# Mutating a minibinder against a Microbulbifer lipoprotein

The target is a lipoprotein from Microbulbifer, or possibly one domain of it.

Target sequence: MMVLTIGCAQHSDSSEIVINEVTGSGTDENKTEFCSDFTVSLESAEDFFRKAKPISLKQLHDEHDYLPCYSYGTASVGSKSCTWEIRAGNTAELKCGTTVQLFACDDCLPPQ

Starting binder: QEDPRGLSKRELLELMQENLRRYREMGAESPAARKALRRLMALFAVGQLTPEEAAEALIAIRRKFPLPQ

This is the structural model for those sequences.
């Protein structure tokens, strides 16, 4: 009766998110000038997803401001092909098929 | 505590991150401060503020939401 650790809320069997490329950057509603300094390098995207934590939609709306600036690219989770989007304000989404996961990173510097 | 005026962009972002960490350590009493500071950091990082404007905004946040010390 020694397997107490199995029942802990741990990430014991998650596939690692592998960032494959940065495809580009974009803005909502044609805000190119507002967002002109925002970019996310491959290294910054890797660091983001290493440090970020999953969040709910409610947490996103309640705790994080919206800015219209984002970068996006491709990732892999196990055998799944995914796309990622990181927004100014250190939030992100990861889409794998029809599944969308949201992330935030409180301890990340803004991507530069 | 630390004077944000005169810092480079990199130094100012690092100070803001340290102040954000301090607010997070205050727990449930700090959500408004953290939200304001995250927004300031994001606006500064995307180029919407000069270092001087960002420093003054940080001073204003810290006046409204004092850090311990």
């Amino acid at each position: 009766m020694m397997v107490l650790t199995i029942g802990c809320a741990q990430h014991s069997d998650s596939s690692e998110i592998v960032i494959n490329e940065v495809t580009g950057s974009g803005t909502d509603e044609n805000k190119t000038e507002f967002c002109s300094d925002f970019t996310v390098s491959l290294e910054s995207a890797e660091d983001f997803f290493r440090k970020a934590k999953p969040i709910s939609l409610k947490q996103l709306h309640d705790e994080h401001d919206y800015l219209p600036c984002y970068s996006y690219g491709t990732a892999s989770v196990g055998s799944k092909s995914c796309t990622w989007e990181i927004r100014a304000g250190n939030t992100a989404e990861l889409k794998c098929g029809t599944t969308v996961q949201l992330f935030a990173c409180d301890d990340c510097l803004p991507p530069q | 505590q630390e004077d944000p005026r005169g810092l480079s962009k990199r130094e100012l972002l690092e100070l803001m991150q340290e102040n954000l960490r301090r607010y997070r350590e205050m727990g449930a009493e700090s959500p408004a401060a953290r939200k304001a500071l995250r927004r300031l950091m994001a606006l500064f990082a995307v180029g919407q503020l000069t270092p001087e404007e960002a420093a003054e905004a940080l001073i204003a946040i810290r006046r409204k939401f004092p850090l311990p010390q």

Nothing here is measured: all structures and effects on binding are model predictions.

## Gln17Arg

Gln17Arg, in the binder's first helix, ranks far better than the start and becomes the current lead. Glutamine hydrogen-bonds to the backbone of target Asp106 and Asp107. Arginine keeps only the Asp107 bond but still lies against Asp107 and Leu109, and binder Glu14, Leu20 and Arg24 make new contacts with this loop. Its positive charge probably suits the acidic loop, despite the nearby target Lys51.

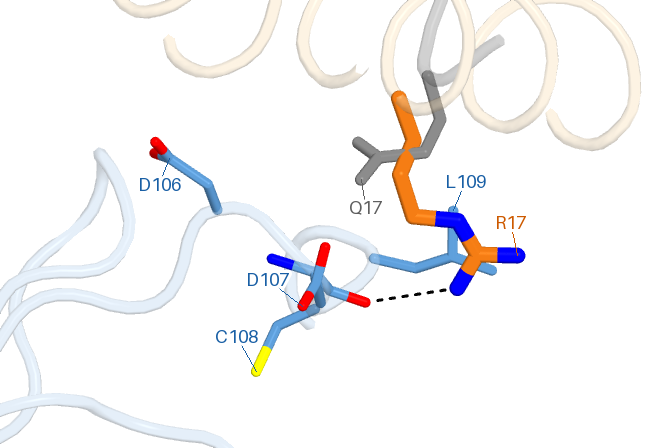
Gln17Arg beside target Asp106, Asp107 and Leu109, with the old side chain gray, the new one orange and the target's residues blue. Dashes in these pictures mark polar contacts in a single prediction; the discussion ignores those that don't recur across predictions.

## Arg38Asn

Arg38Asn, in the second helix, brings a large predicted loss. Arginine bonds to the backbone of target Glu63, rests on His64 and forms a salt bridge with Asp106. The variant has no reliable modelled placement, perhaps because short, neutral asparagine cannot span these sites in this lead.

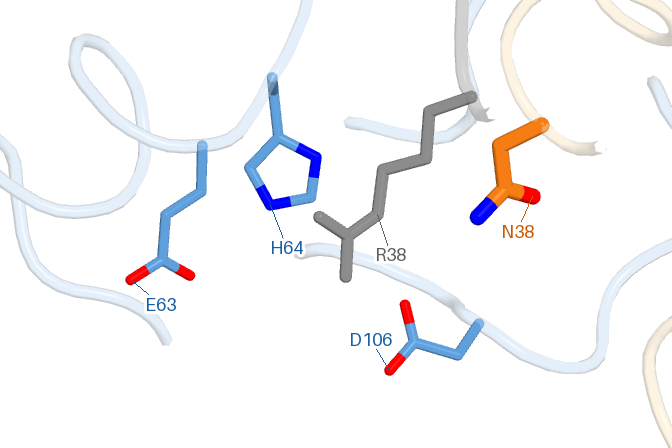
Arg38Asn with target Glu63, His64 and Asp106.

## Arg10Glu and Arg39Glu

Together, Arg10Glu and Arg39Glu rank far worse. Binder Arg10 only grazes target Leu109, whereas Arg39 forms a salt bridge with target Asp65. No convincing complex emerges. Repulsion between Glu39 and Asp65 is plausible, though neither mutation is tested alone.

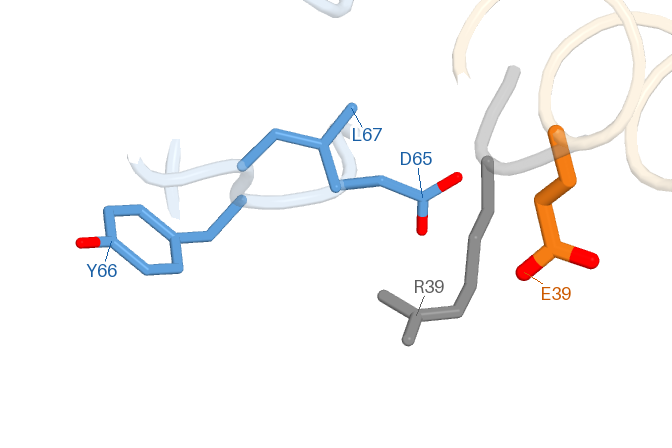
Arg39Glu with target Asp65, Tyr66 and Leu67.

## Gln48His

Gln48His, in the loop after the second helix, ranks worse. Both side chains touch target Phe34, but only glutamine hydrogen-bonds to its backbone. The stiffer ring may be unable to line up that bond.

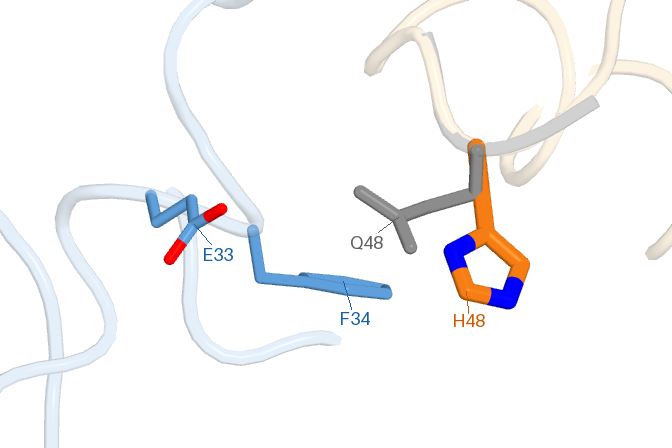
Gln48His beside target Glu33 and Phe34.

## Arg17Gln and Ile59Glu

Pairing Arg17Gln with Ile59Glu gives a predicted loss. The restored glutamine bonds to the backbone of target Asp106 instead of Asp107, and binder Leu20 and Arg24 lose contacts with Asp106. Position 59, in the third helix, has no lasting target contact either way. The result fits the earlier preference for Arg17, although Glu59 may contribute.

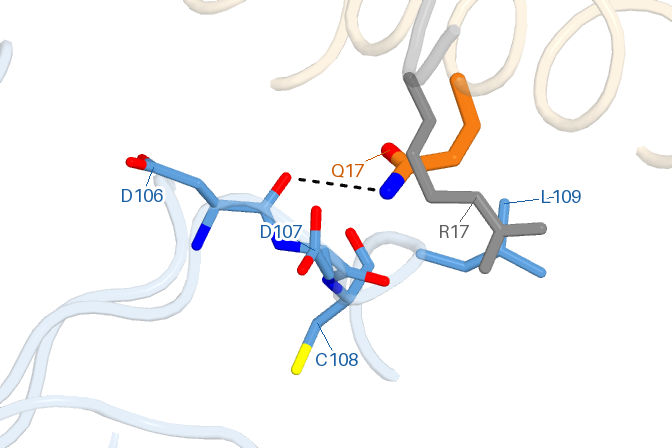
Arg17Gln with target Asp106, Asp107, Cys108 and Leu109.

## Arg38Leu and Gln48Glu

The variant carrying Arg38Leu and Gln48Glu ranks far worse. It cannot be placed with confidence. Leucine lacks the charge that pairs with target Asp106, and glutamate lacks the amide that can donate a hydrogen bond to the backbone of target Phe34. Either could matter.

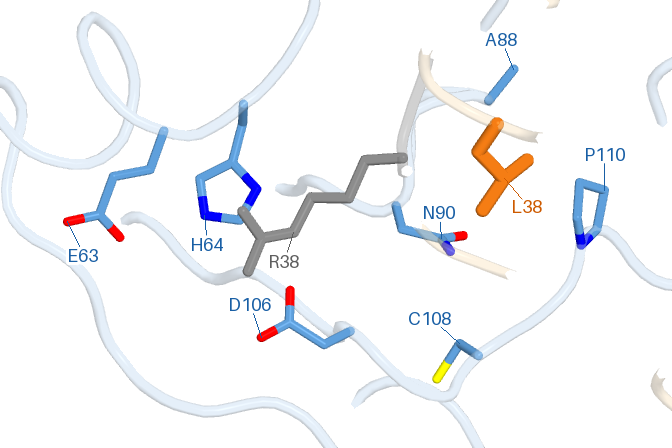
Arg38Leu amid target residues including Glu63, His64 and Asp106.

## Arg10Met, Met41Arg and Lys64Arg

Arg10Met, Met41Arg and Lys64Arg yield a predicted gain, and all three enter the current lead. In the second helix, Met41 touches only target Pro110. Arg41 keeps that contact, reaches Asn90, bonds to the backbone of Cys105 and Asp106, and forms a salt bridge with Asp106. Binder position 10 stays at the fringe, and position 64 makes no consistent contact. Arg41 is the likeliest contributor, but this variant does not isolate it.

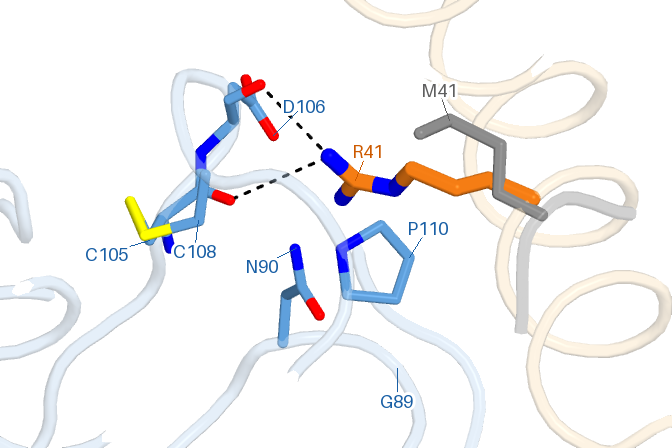
Met41Arg among target Asn90, Cys105, Asp106 and Pro110.

## Val46Leu

Val46Leu, at the end of the second helix, ranks worse. Valine sits against target Phe34, Phe38 and Leu67; leucine keeps both phenylalanines and trades Leu67 for Cys69 and Ala88. Elsewhere, binder Arg34 and Arg38 gain salt bridges with target Glu63, while binder Glu14 and Lys35 each lose a contact. These mixed changes do not clearly explain the loss.

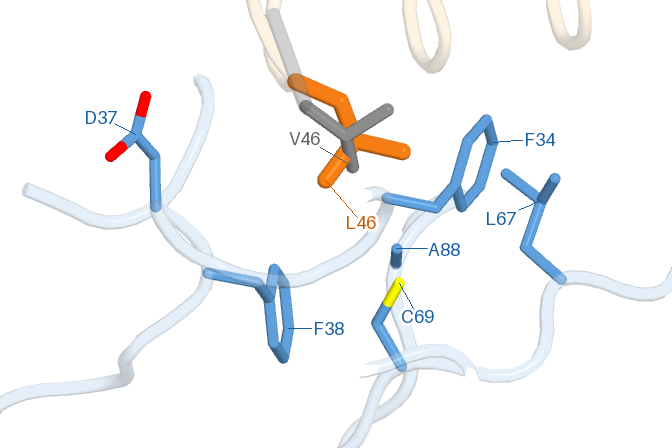
Val46Leu with target Phe34, Phe38, Leu67, Cys69 and Ala88.

## Glu14Met and Arg41Leu

A large predicted loss follows Glu14Met with Arg41Leu. In the first helix, Met14 touches target Leu109 just as glutamate does. Leu41, however, holds none of arginine's contacts with target Asn90, Cys105, Asp106 and Pro110, making it the stronger suspect.

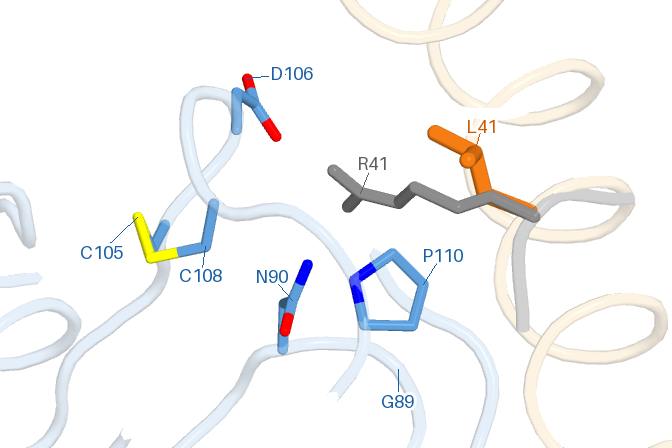
Arg41Leu with target Asn90, Cys105, Asp106 and Pro110.

## Arg24Glu, Arg39Lys and Arg41Leu

Combining Arg24Glu, Arg39Lys and Arg41Leu ranks far worse. In the current lead, Arg24 forms salt bridges with target Asp106 and Asp107, Arg39 rests on Asp65, and Arg41 also grips Asp106. The variant's position on the target is uncertain. Removing two positive partners of the acidic loop while adding a negative charge probably hurts, though the blame cannot be divided.

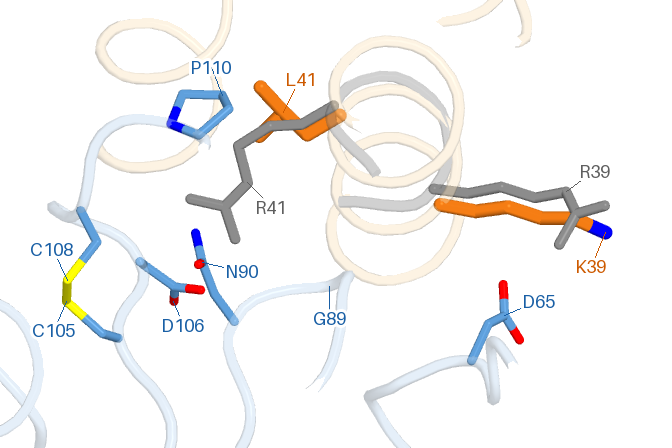
Arg41Leu and Arg39Lys with target Asp65, Asn90, Asp106 and Pro110.

## Ala45Glu and Leu58Phe

Ala45Glu with Leu58Phe ranks better, and both are carried forward. In the second helix, Ala45 touches target Pro110, whereas the longer, polar Glu45 hydrogen-bonds to Asn90. Position 58, in the third helix, has no stable target contact before or after. Binder Arg38 gains a salt bridge with target Glu63, while binder Arg24 lets go of Asp106 and Arg41 of Pro110. The new bonds may explain the gain, but an indirect effect of Phe58 remains possible.

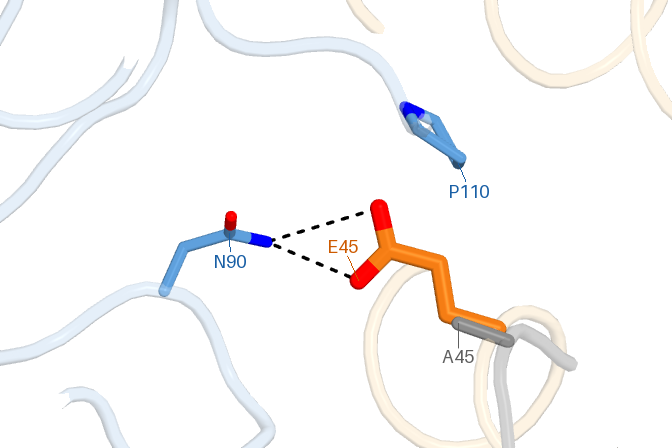
Ala45Glu with target Asn90 and Pro110.

## Arg38Met

Arg38Met produces a large predicted loss. Arginine now links target Glu63 and Asp106 through salt bridges, besides bonding to the Glu63 backbone. Methionine offers length without charge or a side-chain hydrogen-bond donor, which may be why no dependable binding mode appears.

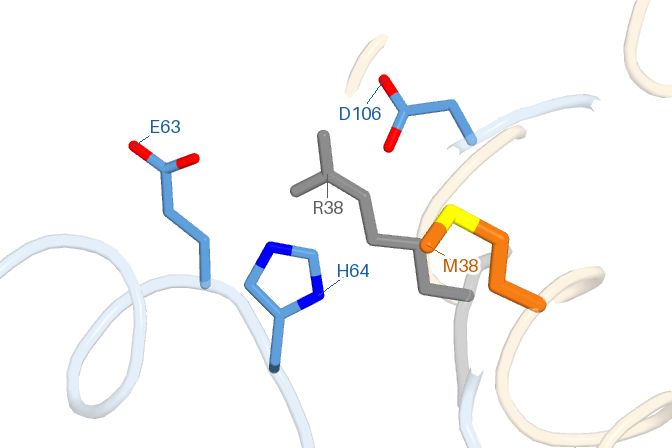
Arg38Met with target Glu63, His64 and Asp106.

## Glu14Met

Alone, Glu14Met ranks about the same, so the current lead keeps glutamate. Either residue lies against target Leu109. This points to Arg41Leu as the cause of the earlier paired loss, although the lead has since changed.

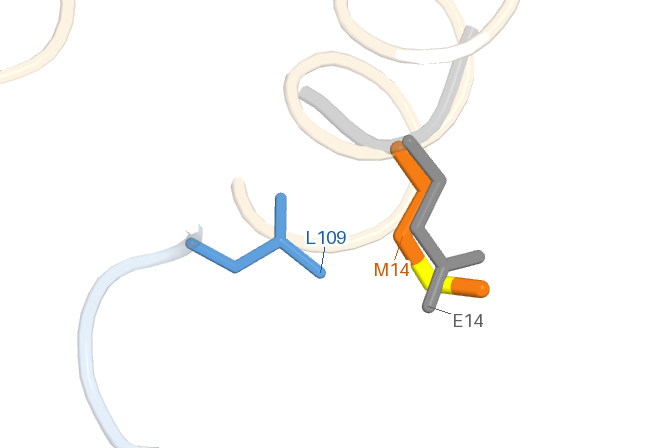
Glu14Met beside target Leu109.

## Arg38Lys and Arg39Tyr

With Arg38Lys and Arg39Tyr, the binder ranks far worse. No trustworthy complex is predicted. Lysine retains the charge facing target Glu63 and Asp106 but has less reach, while tyrosine cannot form the salt bridge with target Asp65. Their effects cannot be separated.

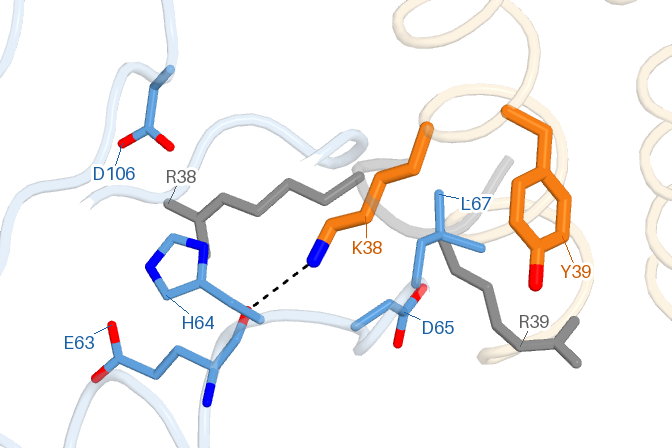
Arg38Lys and Arg39Tyr with target Glu63, His64, Asp65 and Asp106.

## Arg38Asn and Val46Leu

Arg38Asn and Val46Leu together bring a predicted gain and join the current lead. Asn38 gives up both salt bridges but keeps the bond to the target Glu63 backbone and the contact with His64. Leu46 again trades target Leu67 for Cys69 and Ala88. Binder Arg34 now pairs with target Glu63, and binder Arg24 switches from Asp107 to Asp106, though binder Arg41 loses its salt bridge there.

Each mutation ranks worse or far worse alone in an earlier lead, so context matters. Neighboring arginines may take over the charge pairing while asparagine preserves the backbone bond, but the contacts do not settle why the combination helps.

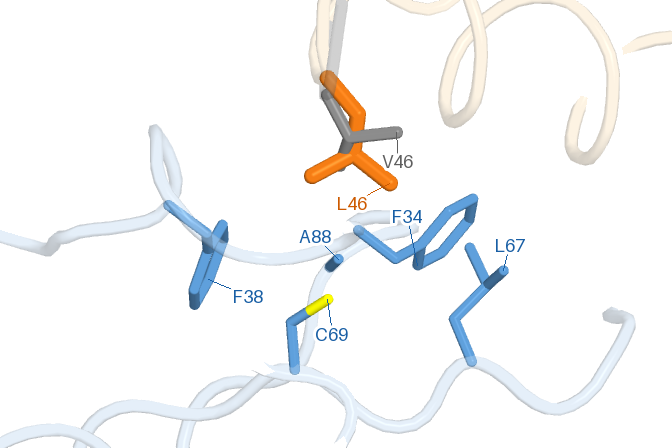
Val46Leu among target Phe34, Phe38, Leu67, Cys69 and Ala88.

## Glu14Trp

Glu14Trp leaves the ranking essentially unchanged and is not kept. The large ring touches only target Leu109, as glutamate does, suggesting that extra bulk finds little to engage here.

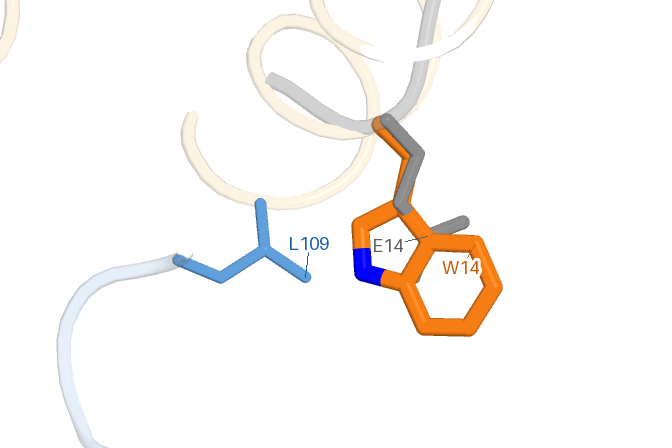
Glu14Trp beside target Leu109.

## The final design

The best design ranks far better than the start and has a confidently predicted interface. It carries Arg10Met, Gln17Arg, Arg38Asn, Met41Arg, Ala45Glu, Val46Leu, Leu58Phe and Lys64Arg.

Final binder: QEDPRGLSKMELLELMRENLRRYREMGAESPAARKALNRLRALFELGQLTPEEAAEAFIAIRRRFPLPQ

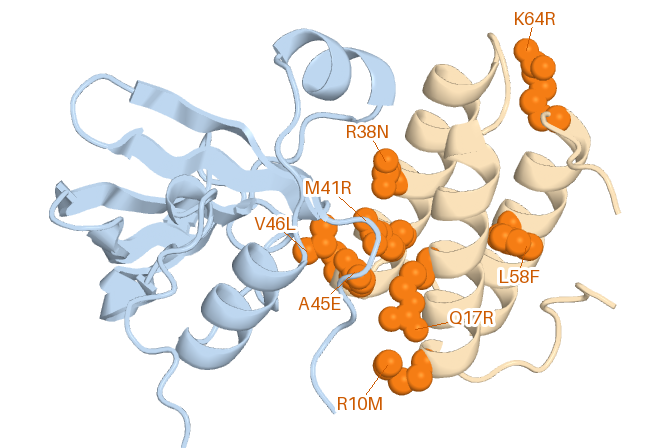
The whole final complex, with the target pale blue, the binder pale orange and side chains that differ from the start as orange spheres.

## What this target wants

The predictions favor positive side chains facing the target's acidic loops. Around target Asp106 and Asp107, binder Arg17 has the clearest support, followed by Arg41, with Arg21 and Arg24 supplying salt bridges. Binder Arg34, Lys35 and Arg39 meet target Glu63 and Asp65.

Hydrogen bonds also appear useful. Position 38 favors a donor for the target Glu63 backbone: arginine, or asparagine in the later lead alongside Leu46. Glu45 suits target Asn90. Glutamine outranks histidine at position 48, although its backbone bond is absent from the final model.

Hydrophobic contacts come from binder Leu43 and Leu46 at target Phe34, and binder Leu13 at target Pro110. Whether position 46 prefers valine or leucine depends on the rest of the binder, while position 14 tolerates glutamate, methionine or tryptophan.

The predictions argue against leucine or methionine at position 38 and leucine at 41. Acidic residues at 24 or 39 also look unfavorable, though they appear only in combined variants.